The target is a RiboL-PSP-HEPN domain-containing protein from Pseudomonas, or possibly one domain of it.

Target sequence: MTGIEKDLADIRRLTKIALPESDSYLYRLGVAVYGFASVSSFMAEVICYMDPEQSRSDLEAKMGGPLAATFKQAVGKIENSQPQAFAAGELAGKLFTTLNDERSDIIHAYPITSPTHVQILHRRQYPAQTKKKGTPKGYEKPPKYFEVTNEFLDNFIARLAHVNDDLYRIRAILRPDI

Its site is a helical face mixing hydrophobic and charged side chains, with a proline-rich loop region and a strand alongside. A two-helix minibinder lies across it.

Starting binder: SLIELIKYLIEYFKPYFEDLKSKYKKFKTNMKNALKENTEYAKEIYKDFIDDVKETISLMKKYIKFILKN

Structure prediction before any mutation:
């Protein structure tokens, strides 16, 4: 047994909680969650380069949605002075917004066993149905069905790495001294 | 060279094409389930997906324009 295989077996022995049999699936989940946090921290740094009025500590206290909104606003401030960074930032901001929503889907997903006996996370969100009059249109969300597969997690991680790469590109333009 | 620029753009946009593929897969599943429950949900899912695709394409075109100016 390799050192890594022993470590993984030791971690599983910590609990009787039902976990997927695939260690690589759990590893993908870990990389996805940690990677999102790492990119979010870097995004807060880059916001400060785009908009000096922003406080790094205040940005790091923001949750994903407010951080994404602040990033998009900061990107708007560099349109005239740094149009290449602006264009990359608009794409990165859109992608980060998608990834933040998918991170939330991963966190709110539940394990479901497939007909082939594979257990993975599934996001199933049913609209709140109300029998009472007066529920405004637009308060009901459409249903959401989403499978957290290895393929999805690999794609999530790759897209997250691209946001990270764009943050480096923007930093290189704004702060070539670093 | 033109060939190197095209290769750069293909590689740069690859994650955005993967994003669209992921969204299309989710769109198919969500549409299938929405059509069983309520066609108004199906209309909203369709509009949201199409608007998202249009926005992504618009931003990609803008990126190309700024890169070509240099």
């Amino acid at each position: 047994m390799t050192g890594i295989e022993k470590d993984l077996a030791d971690i599983r022995r910590l609990t009787k909680i039902a976990l997927p049999e695939s260690d690589s699936y759990l590893y993908r989940l870990g990389v996805a969650v940690y990677g999102f946090a790492s990119v979010s921290s870097f995004m807060a740094e880059v916001i400060c380069y785009m908009d000096p009025e922003q406080s790094r500590s205040d940005l790091e206290a923001k949750m994903g949605g407010p951080l994404a909104a602040t990033f998009k606003q900061a990107v708007g401030k560099i349109e005239n002075s740094q149009p290449q960074a602006f264009a990359a930032g608009e794409l990165a901001g859109k992608l980060f917004t998608t990834l933040n929503d998918e991170r939330s889907d991963i966190i709110h997903a539940y394990p479901i066993t497939s007909p082939t006996h594979v257990q993975i996370l599934h996001r199933r969100q049913y609209p709140a149905q109300t029998k009472k009059k007066g529920t405004p249109k637009g308060y009901e969300k459409p249903p959401k069905y989403f499978e957290v597969t290895n393929e999805f997690l690999d794609n999530f991680i790759a897209r997250l790495a691209h946001v990270n790469d764009d943050l480096y590109r923007i930093r290189a333009i704004l702060r070539p001294d670093i | 060279s033109l060939i190197e620029l095209i290769k750069y753009l293909i590689e740069y946009f690859k994650p955005y094409f993967e994003d669209l593929k992921s969204k299309y897969k989710k769109f198919k599943t969500n549409m299938k389930n929405a059509l069983k429950e309520n066609t108004e949900y199906a209309k909203e899912i369709y509009k949201d997906f199409i608007d998202d695709v249009k926005e992504t394409i618009s931003l990609m075109k803008k990126y190309i324009k700024f890169i070509l100016k240099n």

Residues numbered up to 70 below are the binder's, and all higher numbers are the target's. Every structure here is predicted, and every binding outcome is inferred from those structures without measurement.

What does Glu18→Leu do to the starting design? Glu18, on the first helix, only grazes the target's Asn155. Predicted binding is stronger, and this becomes the current lead. Leu18 makes a backbone hydrogen bond to Asn155, while Lys21 gains a salt bridge to Glu151. Shedding a negative charge near that acidic residue may help.

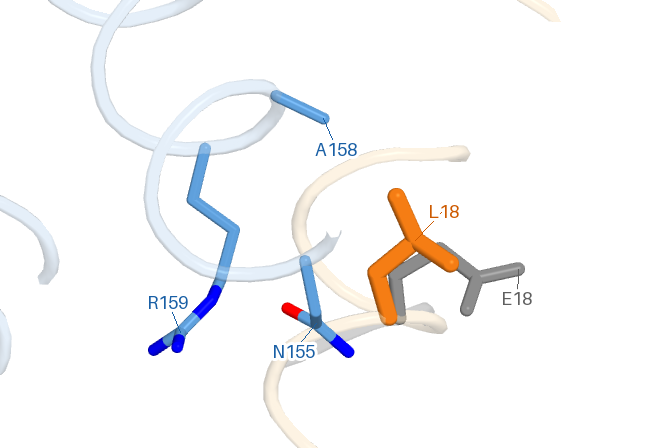
Glu18→Leu near Asn155, Ala158 and Arg159, with the old side chain gray, the new one orange and the target's residues blue. Here and below, any dashes link polar atoms that lie close in one sampled model; some don't hold up in repeat predictions, and the text doesn't count them.

How do Asp19→Ser, Lys26→Arg, Glu37→Leu and Tyr41→Arg fare together? Asp19 and Lys26 form salt bridges with Arg159 and Glu102, Glu37 brushes the target, and Tyr41 rests on Pro127, Pro142 and Pro143. The round gives much weaker predicted binding. Arg26 keeps its bridge, but Ser19 offers only a hydrogen bond, and Leu37 and Arg41 contribute little contact. Lost charge pairing and proline packing are plausible causes.

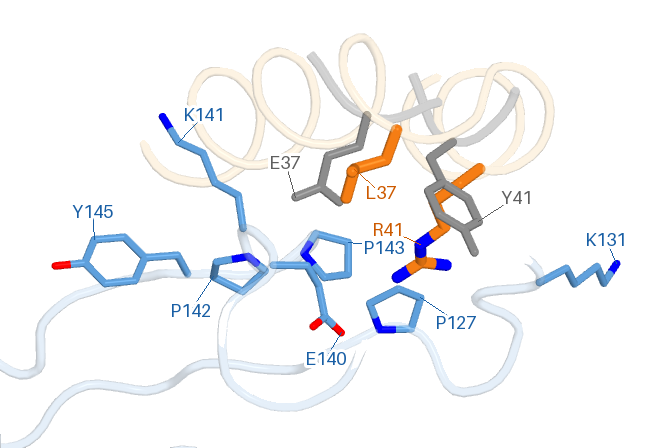
Tyr41→Arg and Glu37→Leu near Pro127, Pro142, Pro143 and Tyr145.

What follows from Tyr16→Pro, Lys21→Glu, Thr29→Ala and Phe66→Tyr? Tyr16 lies against Leu91, Leu95 and His162, Lys21 pairs with Glu151, Thr29 meets Tyr145, and Phe66 covers Pro83, Phe86 and Ala87. Predicted binding is far weaker. Ala29 and Tyr66 still find partners, but Pro16 hardly reaches Leu91 and Glu21 loses the bridge. Proline may also distort the helix.

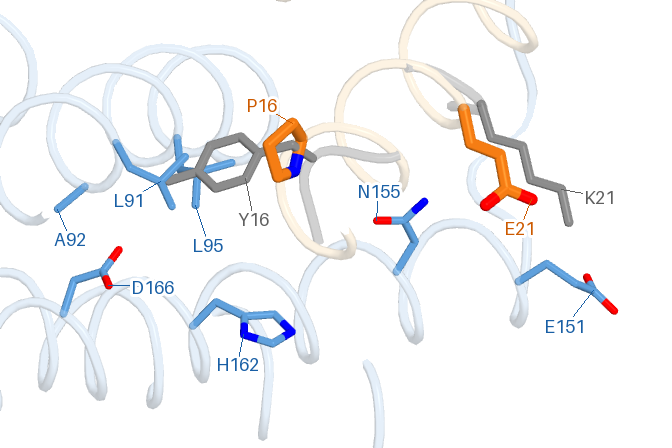
Tyr16→Pro and Lys21→Glu with Leu91, Leu95, Glu151 and His162.

What about Tyr41→Leu alone? Tyr41, on the second helix, lies against the loop prolines. Predicted binding is about the same, so the current lead stays. Leu41 only skims the loop, suggesting that the ring's packing is dispensable by itself.

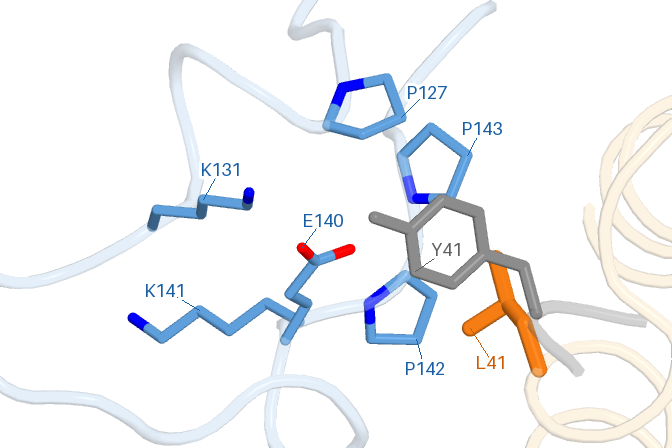
Tyr41→Leu beside Pro127, Glu140, Pro142 and Pro143.

Where do Ser22→Gln, Lys26→Arg, Lys62→Glu and Tyr63→Ala take the design? Ser22 has only glancing contacts, Lys26 and Lys62 pair with Glu102 and Glu90, and Tyr63 covers Ala87, Ala88 and Leu91. The result is much weaker predicted binding. Gln22 reaches Phe152, and Arg26 switches to Asp105, close to the positive Lys144. Glu62 loses its partner and Ala63 leaves the hydrophobic patch largely bare, both likely costs.

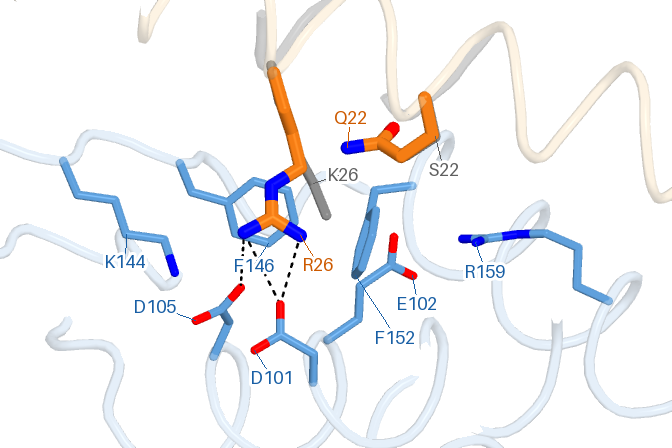
Lys26→Arg and Ser22→Gln near Glu102, Asp105, Lys144 and Phe152.

What happens with Tyr16→His, Asn33→Leu, Tyr41→Leu and Asn70→Gln? Besides its packing, Tyr16 hydrogen-bonds to His162 and the target's backbone. Asn33 touches Tyr145, Tyr41 meets the prolines, and Asn70 bonds to Gln84. Predicted binding is stronger, and all four replacements enter the current lead. His16 retains both leucine contacts, Leu33 spans Pro143 and Tyr145, Leu41 meets Pro127 and Glu140, and Gln70 keeps the bond. Better hydrophobic coverage at 33 could contribute, though no single replacement can be credited.

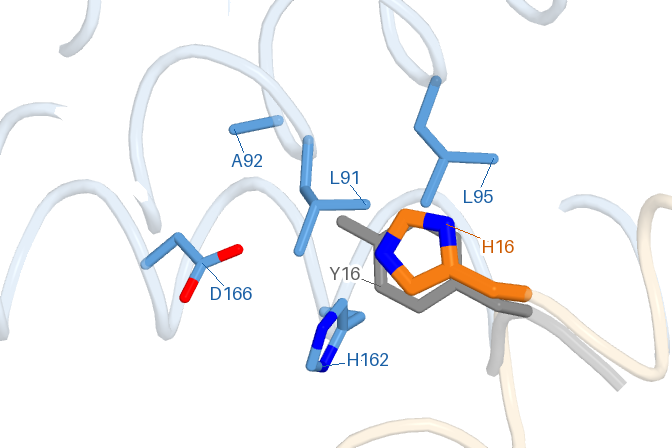
Tyr16→His beside Leu91, Ala92, Leu95 and His162.

And if those positions receive His16→Asn, Leu33→Ser, Leu41→Tyr and Gln70→Asn? They hold the contacts just described, with the leucine pair, the loop, Tyr145 and Gln84. Predicted binding becomes far weaker. Tyr41 still meets Pro127, but Asn16 and Asn70 make only faint contact and Ser33 has no lasting partner. Small polar residues probably cover the greasy surfaces poorly.

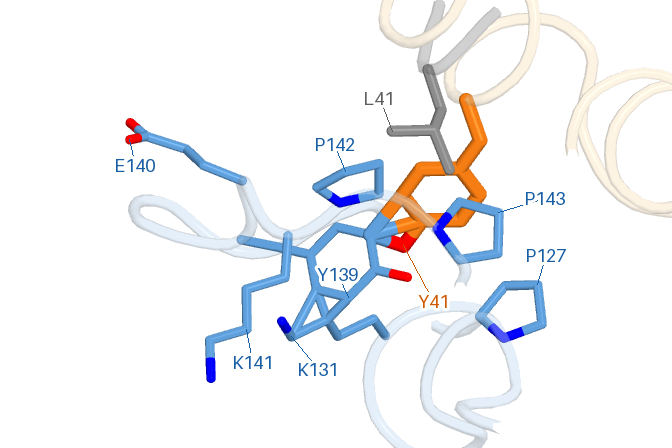
Leu41→Tyr among Pro127, Glu140, Pro142 and Pro143.

What is the effect of Leu18→Ser? Leu18 bonds to Asn155 through its backbone. Predicted binding hardly changes, and leucine stays. Ser18 also hydrogen-bonds to Asn155, so the earlier gain probably owes more to removing glutamate than to adding a hydrophobic group.

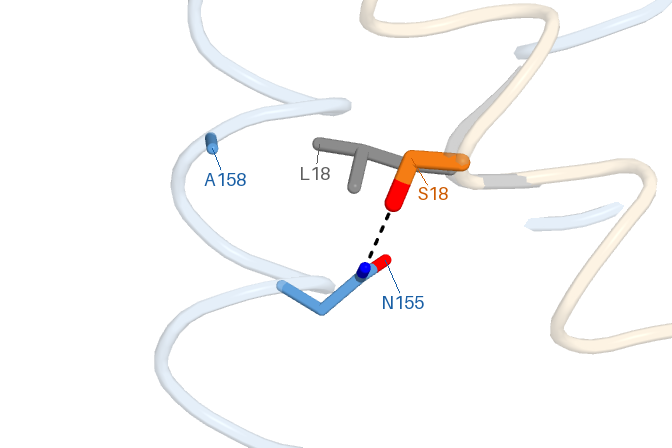
Leu18→Ser next to Asn155 and Ala158.

How does the design respond to His16→Tyr, Lys26→Ala, Asn38→Asp and Leu41→Tyr? His16 sits on the leucine pair, Lys26 engages Glu102 and Phe146, and Asn38, between the helices, bonds to Glu140, which Leu41 also touches. Much weaker binding is predicted. Both tyrosines make good contacts and Asp38 pairs with Lys131, but Ala26 holds nothing, making the missing lysine a reasonable suspect.

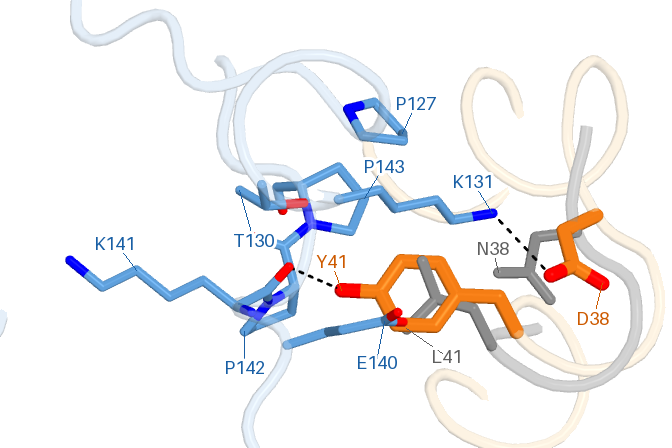
Leu41→Tyr and Asn38→Asp near Lys131, Glu140, Lys141 and Pro143.

What does Phe66→Tyr do on its own? Phe66 covers Pro83, Phe86 and Ala87. Predicted binding holds level, and the current lead is kept. Tyr66 preserves that packing and adds a hydrogen bond to Glu79, perhaps worth little where water competes.

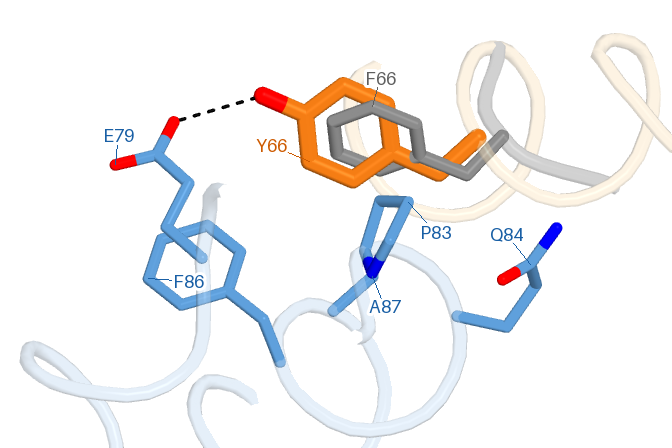
Phe66→Tyr with Glu79, Pro83, Phe86 and Ala87.

How about Asn30→Gln? Asn30 rests on Pro143 and hydrogen-bonds to its backbone. There is no real change in predicted binding, so asparagine remains. Gln30 makes the same contacts, suggesting that either amide fits.

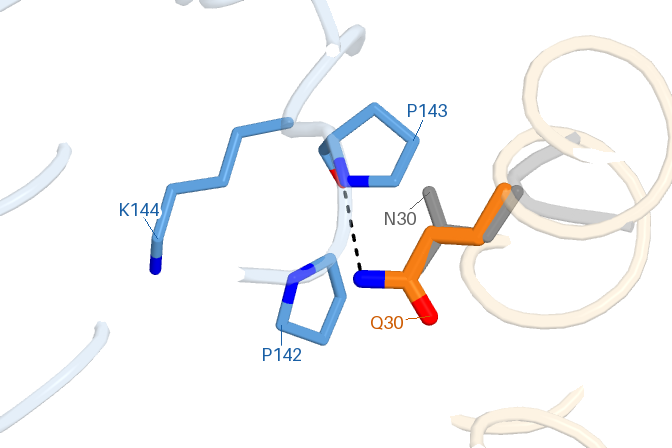
Asn30→Gln beside Pro142, Pro143 and Lys144.

What comes of His16→Leu, Ser22→Trp, Lys26→Tyr and Asn30→Leu? His16 meets both leucines, Ser22 grazes the surface, Lys26 pairs with Glu102, and Asn30 bonds to Pro143. Predicted binding is much weaker. Trp22 gains contact with Glu151, Phe152 and Asn155, but Leu16 keeps only Leu95, and Tyr26 and Leu30 retain packing without their polar links. Added bulk apparently cannot make up for these losses.

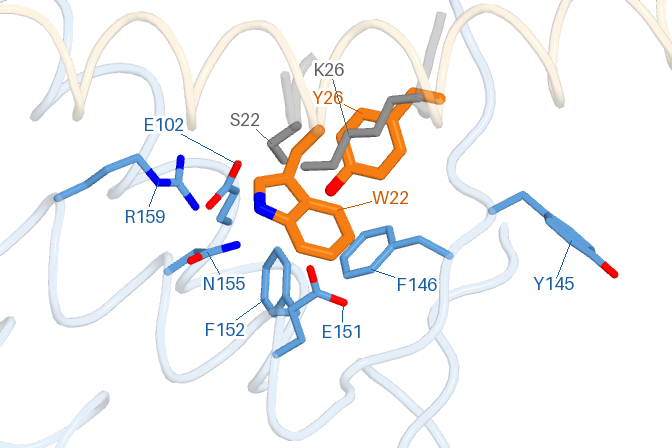
Ser22→Trp and Lys26→Tyr near Glu102, Phe146, Glu151 and Phe152.

How do Asn30→Asp, Leu41→Phe, Lys62→Ala and Gln70→Arg compare? The old residues engage Pro143, Pro127 with Glu140, Glu90, and Gln84, respectively. This round has weaker predicted binding. Phe41 spreads widely over the loop, but the other three lose their hydrogen bonds or salt bridge, which may outweigh it. Aspartate lacks asparagine's side-chain hydrogen donor.

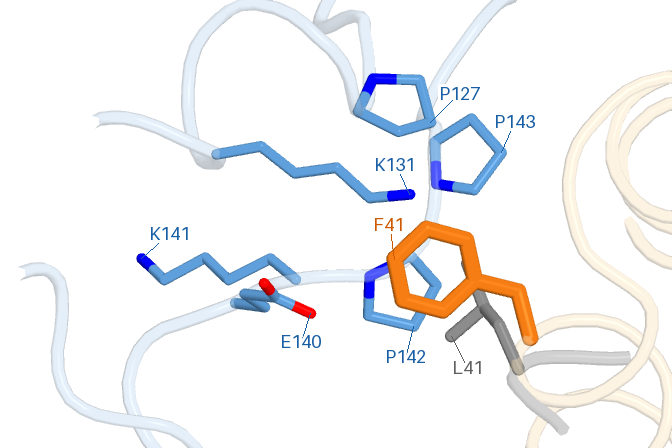
Leu41→Phe with Pro127, Glu140, Lys141, Pro142 and Pro143.

What does Ile67→Met bring? Ile67, near the binder's tail, leans on Gln84. Predicted binding is essentially unchanged, and isoleucine stays. Met67 has no persistent target contact, so this edge position seems to carry little.

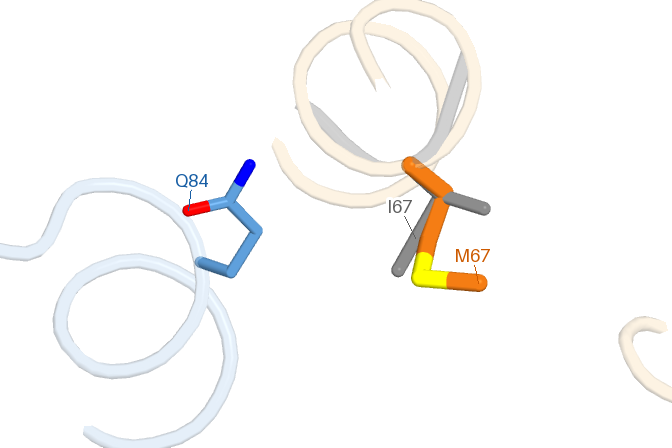
Ile67→Met beside Gln84.

And Phe66→Met? Phe66 lies over Pro83, Phe86 and Ala87. Similar binding is predicted, leaving the current lead in place. Met66 keeps Pro83 and Ala87, suggesting that a sizeable hydrophobic group serves without being aromatic.

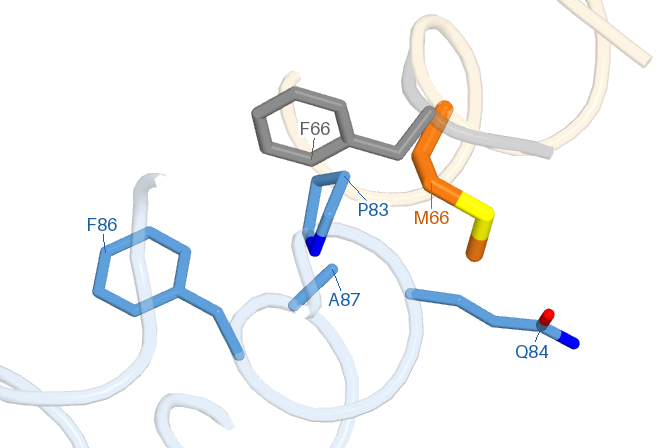
Phe66→Met near Pro83, Phe86 and Ala87.

What happens with Pro15→Tyr? Pro15, in the first helix, nestles against Arg159 and His162. Predicted binding turns far weaker. Tyr15 keeps both contacts and adds Ala158, yet nearby Tyr12 loses its hydrogen bonds to His162 and Asp166. The larger ring, or the loss of proline's backbone shape, probably shifts this end of the helix.

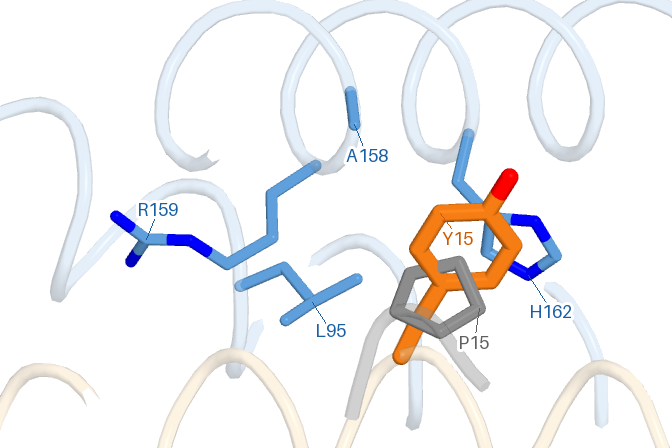
Pro15→Tyr with Leu95, Ala158, Arg159 and His162.

How do Leu18→Lys, Asp52→Glu, Leu59→Met and Gln70→Asn work out? Leu18 bonds to Asn155, Asp52 pairs with Lys94, Leu59 lies across Glu90, Leu91 and Lys94, and Gln70 bonds to Gln84. Weaker binding is predicted. Lys18 loses the backbone bond and Thr56 lets go of Lys94, while the other three replacements keep their partners. These small differences do not clearly explain the result.

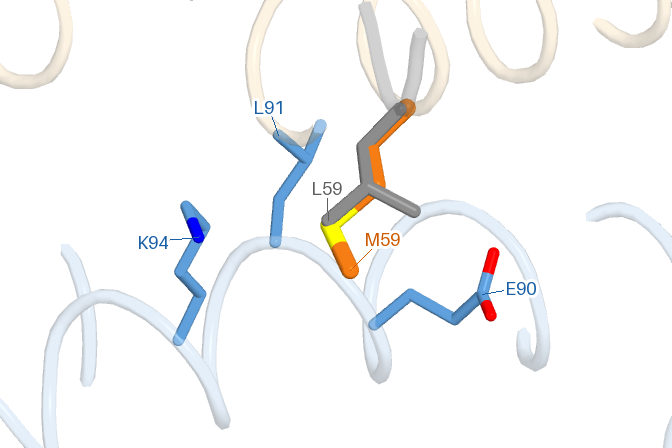
Leu59→Met against Glu90, Leu91 and Lys94.

What do Asp19→Tyr, Lys26→Ala, Phe66→Lys and Ile67→Leu produce? Asp19 and Lys26 pair with Arg159 and Glu102, Phe66 covers the patch around Ala87, and Ile67 touches Gln84. Predicted binding is much weaker. Lys66 and Leu67 stay in contact, but both salt bridges vanish, and Tyr19 settles on Leu95 and Thr98 as Lys23 loses Thr98. Disruption of this polar cluster is a likely cause.

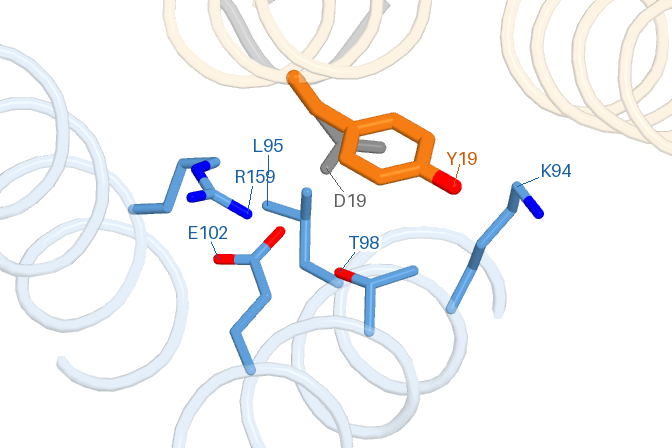
Asp19→Tyr among Leu95, Thr98, Glu102 and Arg159.

The best design overall carries Glu18→Leu, Tyr16→His, Asn33→Leu, Tyr41→Leu and Asn70→Gln. Its predicted binding is far stronger than the starting design's, and its interface is modelled with confidence.

Final binder: SLIELIKYLIEYFKPHFLDLKSKYKKFKTNMKLALKENTELAKEIYKDFIDDVKETISLMKKYIKFILKQ

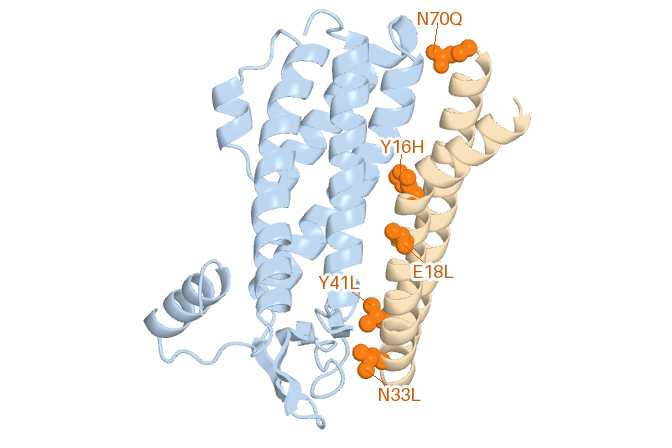
The whole final complex, with the target pale blue, the binder pale orange and side chains that differ from the start as orange spheres.

What, then, does this target want? The predictions favor covering its hydrophobic surfaces: His16, Leu59 and Tyr63 around Leu91, Leu33 on Pro143 and Tyr145, and phenylalanine, tyrosine or methionine at 66. They favor an uncharged residue at 18, an amide at 30, and Pro15 with Tyr12 bonded to His162 and Asp166. Positions 41 and 67 appear more forgiving.

The predictions also favor keeping Asp19, Lys26 and Lys62 opposite Arg159, Glu102 and Glu90. Every round that alters them has weaker predicted binding, although none isolates one. The things to avoid are a bulky ring at 15 and, less certainly, proline at 16, small residues at 33 or 63, and trading polar links for extra packing.